The chemical problem at this site on the target, a DUF4154 domain-containing protein from Bacteroidia, was a surface that mixed grease with charge. Phenylalanines and methionines lay among lysines and arginines, so a binder had to cover the nonpolar patches without stranding the charged groups beside them. No binder discussed here was ever made or assayed; all structures and binding effects are computed predictions.

The target sequence: MKRFFFTILIFTMFANIGHSQTGITKAQANFIYNFTKFFDWPQSEKTGDFIIGVLGSRELATDLESVTAGKKNVTQNIVVNYFHSFNQVSKCHVIYVDALSSNKIEGIHEKTGVHCLIISNSTSAIEKGAIIQFVLEADRLKYKFSKDNALKHGLKFHSKVAEMSSK

The starting design, an 89-residue minibinder: DSSSSNFEGFSADNVYVAFVLEDQAYQQIKNLIKILIFLLEDLKDDPDFEEMLEITISLLIFYIRLYIRIQRYFDEVFDPDDEDDWVYQ

This is the structural model for those sequences.
């Protein structure tokens, strides 16, 4: 009897492979964390915590907290701040703007500061001023990258960011 | 196509697949640890205990090796190792 439970447990383990429905936001969180390795902020931003802000997606904020737990950007501790609304946004090194808040992308630097990596999953996010725009193509997560927007925000970047991006 | 040696490892959709596999491997490791605890608490006196333990440990080793291989892939992909590849204004 108990040996059948053991065999069933092993079998059900394999049957559940590929059923993670939160894979997109967790993949976005992993991309966001790893993008921080390919951007360099001005020296004025290298004291205190390294702040990743999330506007309008609590699920992504939760996944970013999990992905960044115990990790640093060089010497700075990574802190994730969730913002329910635009009015709550404060200074960040990185800001994710959910698609429902996409009309806030153009002005968000007034809240975050200029030296901020602006990321969004909104259609036309780059035209609105984002540096990184997440895109789903054939159920796979990709992104577009704007070199011009990165440079306008005073960020240096590694060429691998452009090389990995969708054309 | 950006699929030359460095470019093949760097496409975002290949990286996305690796993130999915990492998550799956991590979940299987967690599940196998739970199965191991179940064996030790409930099946330690079963005549097939050693066989069940061997299967569980073998699967755990397999998924740990897979997880480590995926971590090495990420170490290569996300390594900003060449100072000359940085772009400045």
């Amino acid at each position: 009897m108990k040996r059948f439970f053991f065999t069933i447990l092993i079998f059900t383990m394999f049957a559940n492979i590929g059923h993670s429905q939160t894979g997109i936001t967790k993949a976005q969180a992993n991309f966001i964390y790893n993008f921080t390795k390919f951007f360099d902020w001005p020296q004025s931003e290298k004291t205190g915590d390294f702040i990743i802000g999330v506007l309008g997606s609590r699920e992504l904020a939760t996944d970013l907290e999990s992905v960044t737990a115990g990790k640093k950007n060089v010497t700075q501790n990574i802190v994730v701040n969730y913002f329910h609304s635009f009015n709550q946004v404060s200074k960040c090194h990185v800001i994710y703007v959910d698609a429902l808040s996409s009309n806030k992308i153009e002005g968000i630097h007034e809240k975050t500061g200029v030296h901020c990596l602006i990321i969004s999953n909104s259609t036309s996010a780059i035209e609105k001023g984002a540096i990184i725009q997440f895109v789903l193509e054939a159920d796979r997560l990709k992104y577009k990258f704007s070199k011009d927007n990165a440079l306008k925000h005073g960020l240096k970047f590694h060429s691998k960011v452009a090389e990995m991006s969708s054309k | 196509d950006s699929s030359s040696s460095n470019f093949e490892g760097f496409s975002a959709d290949n990286v996305y697949v690796a993130f999915v596999l990492e998550d799956q491997a991590y979940q299987q490791i967690k599940n196998l640890i739970k199965i191991l605890i179940f064996l030790l608490e409930d099946l330690k006196d079963d005549p097939d205990f050693e066989e069940m333990l061997e299967i569980t440990i073998s699967l755990l080793i397999f998924y740990i090796r897979l997880y480590i291989r995926i971590q090495r892939y990420f170490d290569e992909v996300f390594d900003p190792d060449d100072e000359d590849d940085w772009v400045y204004q």

Each mutant was compared with the parent, meaning the best design up to that point.

The first swap was phenylalanine 10 to leucine, at a binder loop residue that rested against the target's Lys160 and Met164. The mutant's predicted binding fell short of the parent's. No reliable pose emerged, but leucine may have been a poor substitute for a broad ring lying across two flexible side chains.

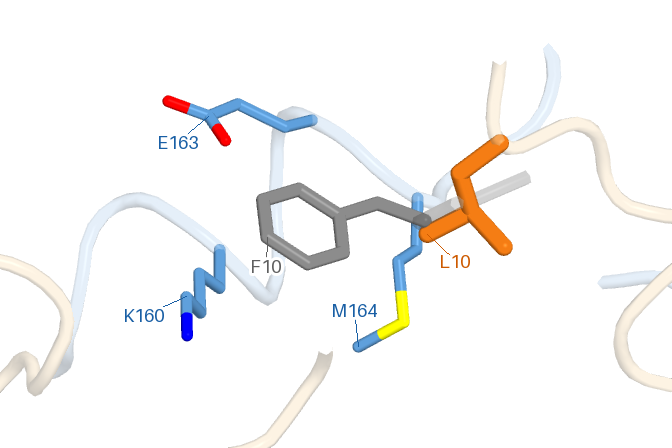
Phenylalanine 10 to leucine, overlaid on the parent's pose near target Lys160, Glu163 and Met164, with the old side chain gray, the new one orange and target residues blue. Dashes in these pictures mark polar contacts in a single prediction; the text goes by what most predictions agree on, which may be fewer bonds.

Glutamine 24 to aspartate altered a residue in the binder's first helix that only grazed the target's Ile17 and Gly18. This came out as a large regression in predicted binding. The complex could not be placed with confidence, and such light contacts did not explain the loss. Aspartate's charge or its weaker helix preference may have contributed.

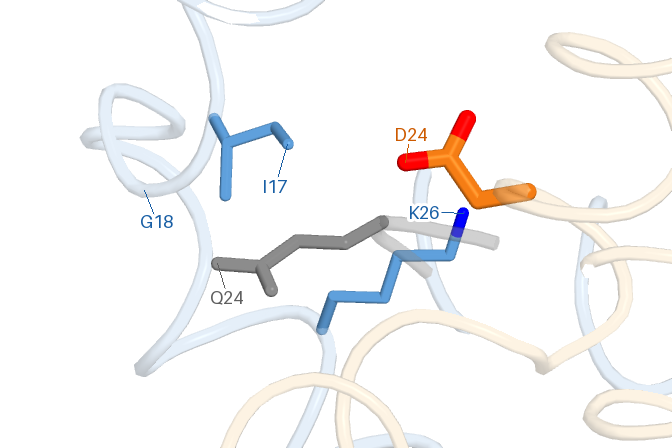
Glutamine 24 to aspartate, overlaid on the parent's pose near target Ile17, Gly18 and Lys26.

Tyrosine 16 to phenylalanine removed the hydroxyl from a first-helix ring that lay against the target's Ile24, Ala27, Arg140 and Leu141. The swap was predicted to be highly beneficial for binding, and this mutant became the parent. The ring now sat against target Phe31, Tyr143 and Met164. The binder's Ala12 gave up Phe31, Lys142 and Tyr143 and joined its Val15 on Met164, while its Asp13 gained a salt bridge to Lys142. Without a hydroxyl needing a partner, the ring could probably enter a greasier spot that Ala12 had only partly filled.

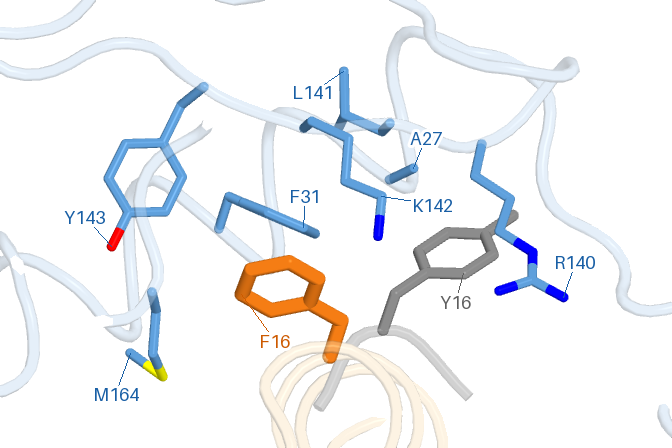
Tyrosine 16 to phenylalanine, with target Ala27, Phe31, Arg140, Leu141, Lys142, Tyr143 and Met164.

Next came glutamine 27 to aspartate, farther along that helix, where the parent donated a hydrogen bond to the backbone of target Ser66. In modelled binding, the mutant badly underperformed the parent. Asp27 found no lasting partner. The binder's Ala12 returned to target Phe31, Lys142 and Tyr143, both it and Val15 left Met164, and the bridge from Asp13 to Lys142 disappeared. Aspartate is shorter and normally cannot donate a hydrogen bond, so the helix may have lost an anchor.

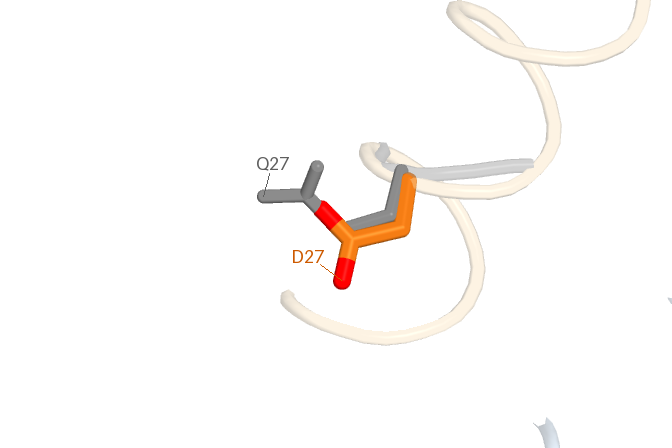
Glutamine 27 to aspartate, with the parent overlaid on the mutant's pose and no target residue close enough to draw.

Glutamine 27 to serine put a small, neutral side chain at the same contact with the Ser66 backbone. The prediction was a steep step down from the parent. There was no dependable pose to inspect. Since serine can donate a hydrogen bond and carries no charge, the two swaps together suggested that glutamine's reach mattered.

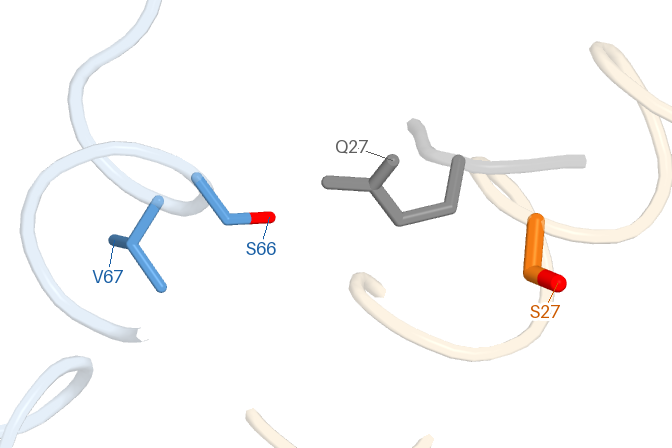
Glutamine 27 to serine, with target Ser66 and Val67.

Phenylalanine 16 to tryptophan enlarged the binder ring nestled against target Phe31, Tyr143 and Met164. This was expected to be very detrimental to binding. The binder's placement became uncertain. Tryptophan, like tyrosine, adds both bulk and a polar group, and either could have been unwelcome in a snug, nonpolar recess.

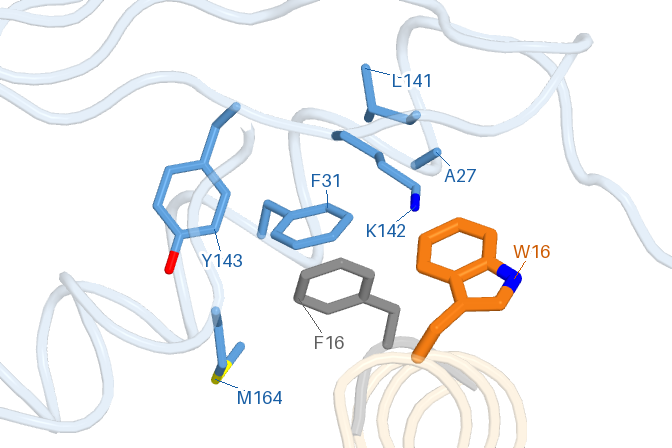
Phenylalanine 16 to tryptophan, with target Ala27, Phe31, Leu141, Lys142, Tyr143 and Met164.

Aspartate 85 to serine fell in the binder's tail loop, at a residue that leaned on target His158 and hydrogen-bonded through the backbone with Ser159. The mutant outperformed the parent in predicted binding and took its place. Ser85 kept all of those contacts. Elsewhere, the binder's Phe78 gained a backbone hydrogen bond to His158, while Met52 lost touch with target Arg3 and Val77 with Lys160. Backbone pairing needs no carboxylate, and a smaller, neutral residue may have let the tail settle better, though the contacts did not make the cause clear.

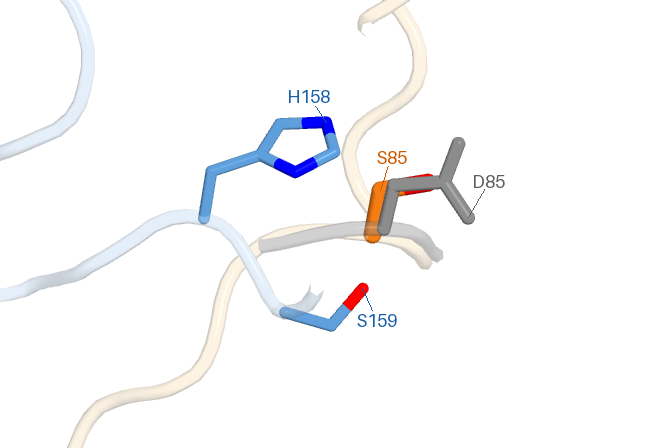
Aspartate 85 to serine, with target His158 and Ser159.

Alanine 12 to serine added a hydroxyl to a first-helix methyl group that sat on target Met164. The computed result was a major regression from the parent. Ser12 hardly reached Met164, and the binder's Phe16 left that methionine for Leu141 and Lys142. Its Phe19 traded target Phe38 for Asn30, and Asp13 lost its bridge to Lys142. A polar group in this close nonpolar contact probably shifted the helix.

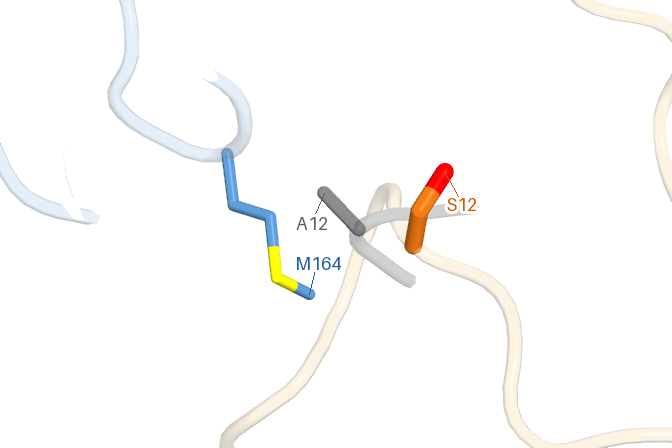
Alanine 12 to serine, with target Met164.

Aspartate 23 to phenylalanine replaced a first-helix residue that formed a salt bridge with target Lys26. Relative to the parent, the swap was predicted to harm binding. The new ring did meet target Val67, but the salt bridge was gone, as was the hydrogen bond from the binder's Gln27 to Ser66. The added hydrophobic contact apparently did not repay those polar losses.

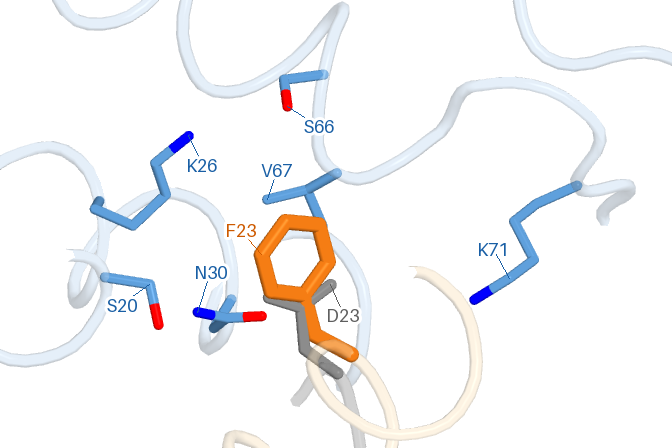
Aspartate 23 to phenylalanine, with target Ser20, Lys26, Asn30, Ser66, Val67 and Lys71.

Phenylalanine 10 to lysine put a charge in place of the loop ring covering target Lys160 and Met164. The mutant's modelled binding trailed the parent's. Lys10 made no persistent contact with the target. Repulsion from Lys160 was possible, but uncharged leucine had also lost ground, so the missing ring was the simpler explanation.

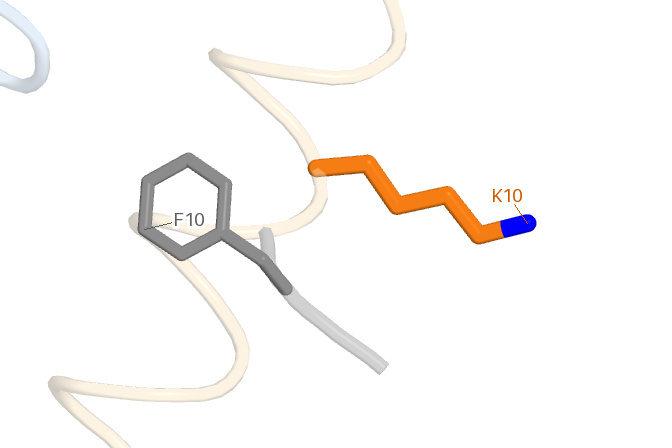
Phenylalanine 10 to lysine, with the parent overlaid on the mutant's pose and no target residue close enough to draw.

Phenylalanine 19 to aspartate changed a first-helix residue lying across target Phe31, Asn34 and Phe38. Predicted binding dropped far below the parent's. No convincing arrangement of the complex was found. A carboxylate facing aromatic rings would have to shed water with little compensation, and it would leave most of the old ring's space empty.

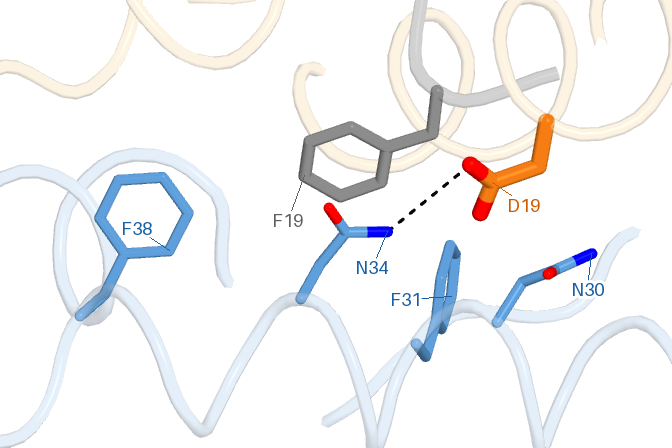
Phenylalanine 19 to aspartate, with target Asn30, Phe31, Asn34 and Phe38.

Aspartate 13 to asparagine neutralized the first-helix residue that formed salt bridges with target Arg140 and Lys142. The swap looked roughly neutral for predicted binding, and the parent was retained. Asn13 only brushed those two residues. The bridges may have been worth little because water competes well for exposed charges. This also suggested that losing the Lys142 bridge was not what had hurt the earlier mutants.

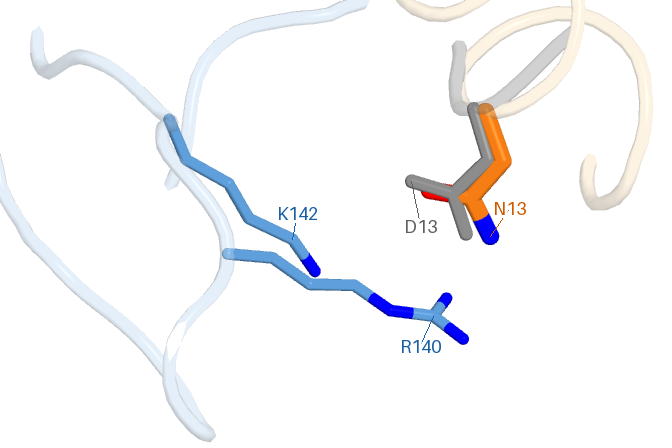
Aspartate 13 to asparagine, with target Arg140 and Lys142.

Leucine 43 to valine shortened a binder loop residue that touched target Lys2. The mutant's computed binding paralleled the parent's, so the swap was not carried forward. Val43 still reached Lys2, and this peripheral contact seemed to be satisfied by either aliphatic side chain.

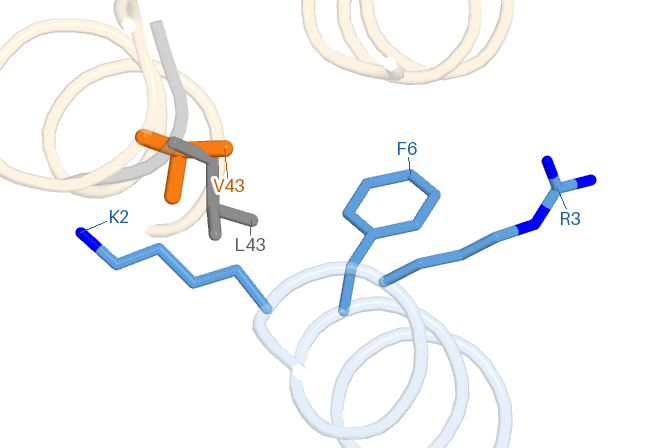
Leucine 43 to valine, with target Lys2, Arg3 and Phe6.

Phenylalanine 78 to aspartate lay in the binder's second helix. The ring there fitted among target Phe38, His158, Lys160 and Met164, and the residue also made a backbone hydrogen bond to His158. The outcome was a severe regression in expected binding. The model gave no trustworthy pose. Even with a lysine nearby, a short acid probably could not replace a ring that bridged so much nonpolar surface.

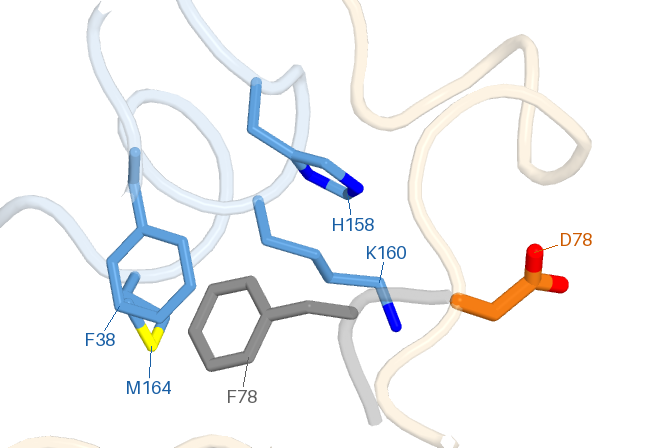
Phenylalanine 78 to aspartate, overlaid on the parent's pose near target Phe38, His158, Lys160 and Met164.

Phenylalanine 10 to leucine was then tried in the parent carrying Phe16 and Ser85, where the ring still lay on target Lys160 and Met164. It was predicted to be strongly detrimental to binding. Leu10 held no stable contact. The binder's Phe16 slid from Met164 toward target Phe134, Leu141 and Lys142, its Phe19 lost Phe38, and Asp13 lost its bridge to Lys142. The resemblance to the Ser12 mutant suggested that Phe10 and Ala12 both helped hold the helix in position over Met164.

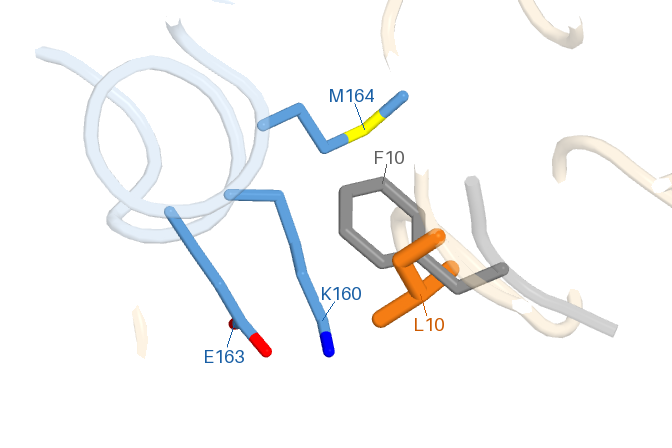
Phenylalanine 10 to leucine, with the parent overlaid on the mutant's pose near target Lys160, Glu163 and Met164.

Aspartate 46 to asparagine took the charge off a binder loop residue with no regular partner on the target. Predicted binding showed essentially no change, and the parent stayed. Asn46 was equally unengaged, as would be expected for a position facing mostly solvent.

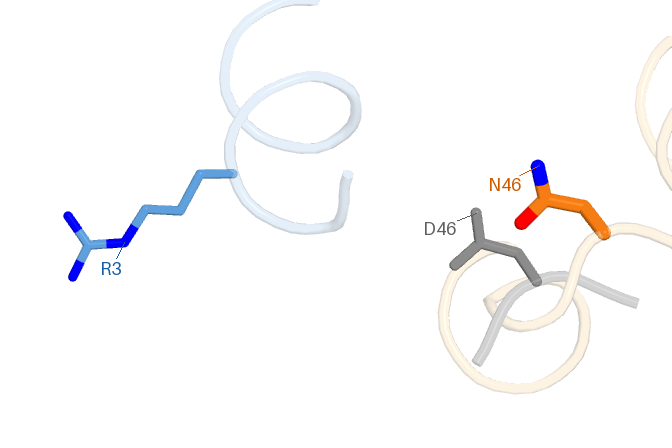
Aspartate 46 to asparagine, with target Arg3.

Leucine 32 to proline changed a first-helix residue that had no consistent target contact in this parent. The mutant's modelled binding fell far behind the parent's. Its pose could not be established. Proline lacks the backbone NH that a helix needs, so it probably distorted the scaffold that presented the contacting residues.

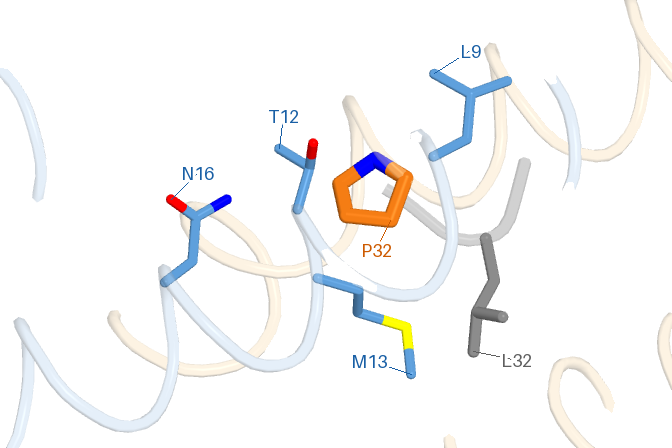
Leucine 32 to proline, overlaid on the parent's pose near target Leu9, Thr12, Met13 and Asn16.

The best design overall carried two swaps, tyrosine 16 to phenylalanine and aspartate 85 to serine. It was predicted to bind far better than the starting design, with a confidently modelled interface.

Its sequence: DSSSSNFEGFSADNVFVAFVLEDQAYQQIKNLIKILIFLLEDLKDDPDFEEMLEITISLLIFYIRLYIRIQRYFDEVFDPDDEDSWVYQ

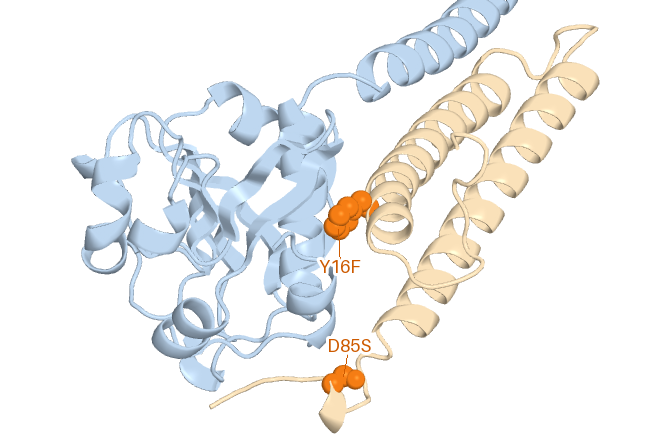
The final complex, with the target pale blue, the binder pale orange and the side chains that differ from the start as orange spheres.

The predictions favored, above all, a close nonpolar fit around the target's Phe31, Phe38, Tyr143 and Met164. On the binder, that meant phenylalanines at 10, 16, 19 and 78, with a small, nonpolar alanine at 12. Among polar residues, they favored the long glutamine at 27 reaching target Ser66, glutamine over aspartate at 24, aspartate at 23 facing target Lys26, and serine at 85 where the tail paired with the target's backbone. The binder's Trp86 and Val87 extended that tail contact, and its Ile35, Phe38 and Leu39 covered the patch at target Phe6 and Leu9, although none of these was varied. Positions 13, 43 and 46 tolerated conservative swaps. The changes to avoid were charge or hydroxyls in the nonpolar cluster, leucine in place of the ring at 10, a larger ring at 16, a shorter side chain at 27, and proline within the first helix.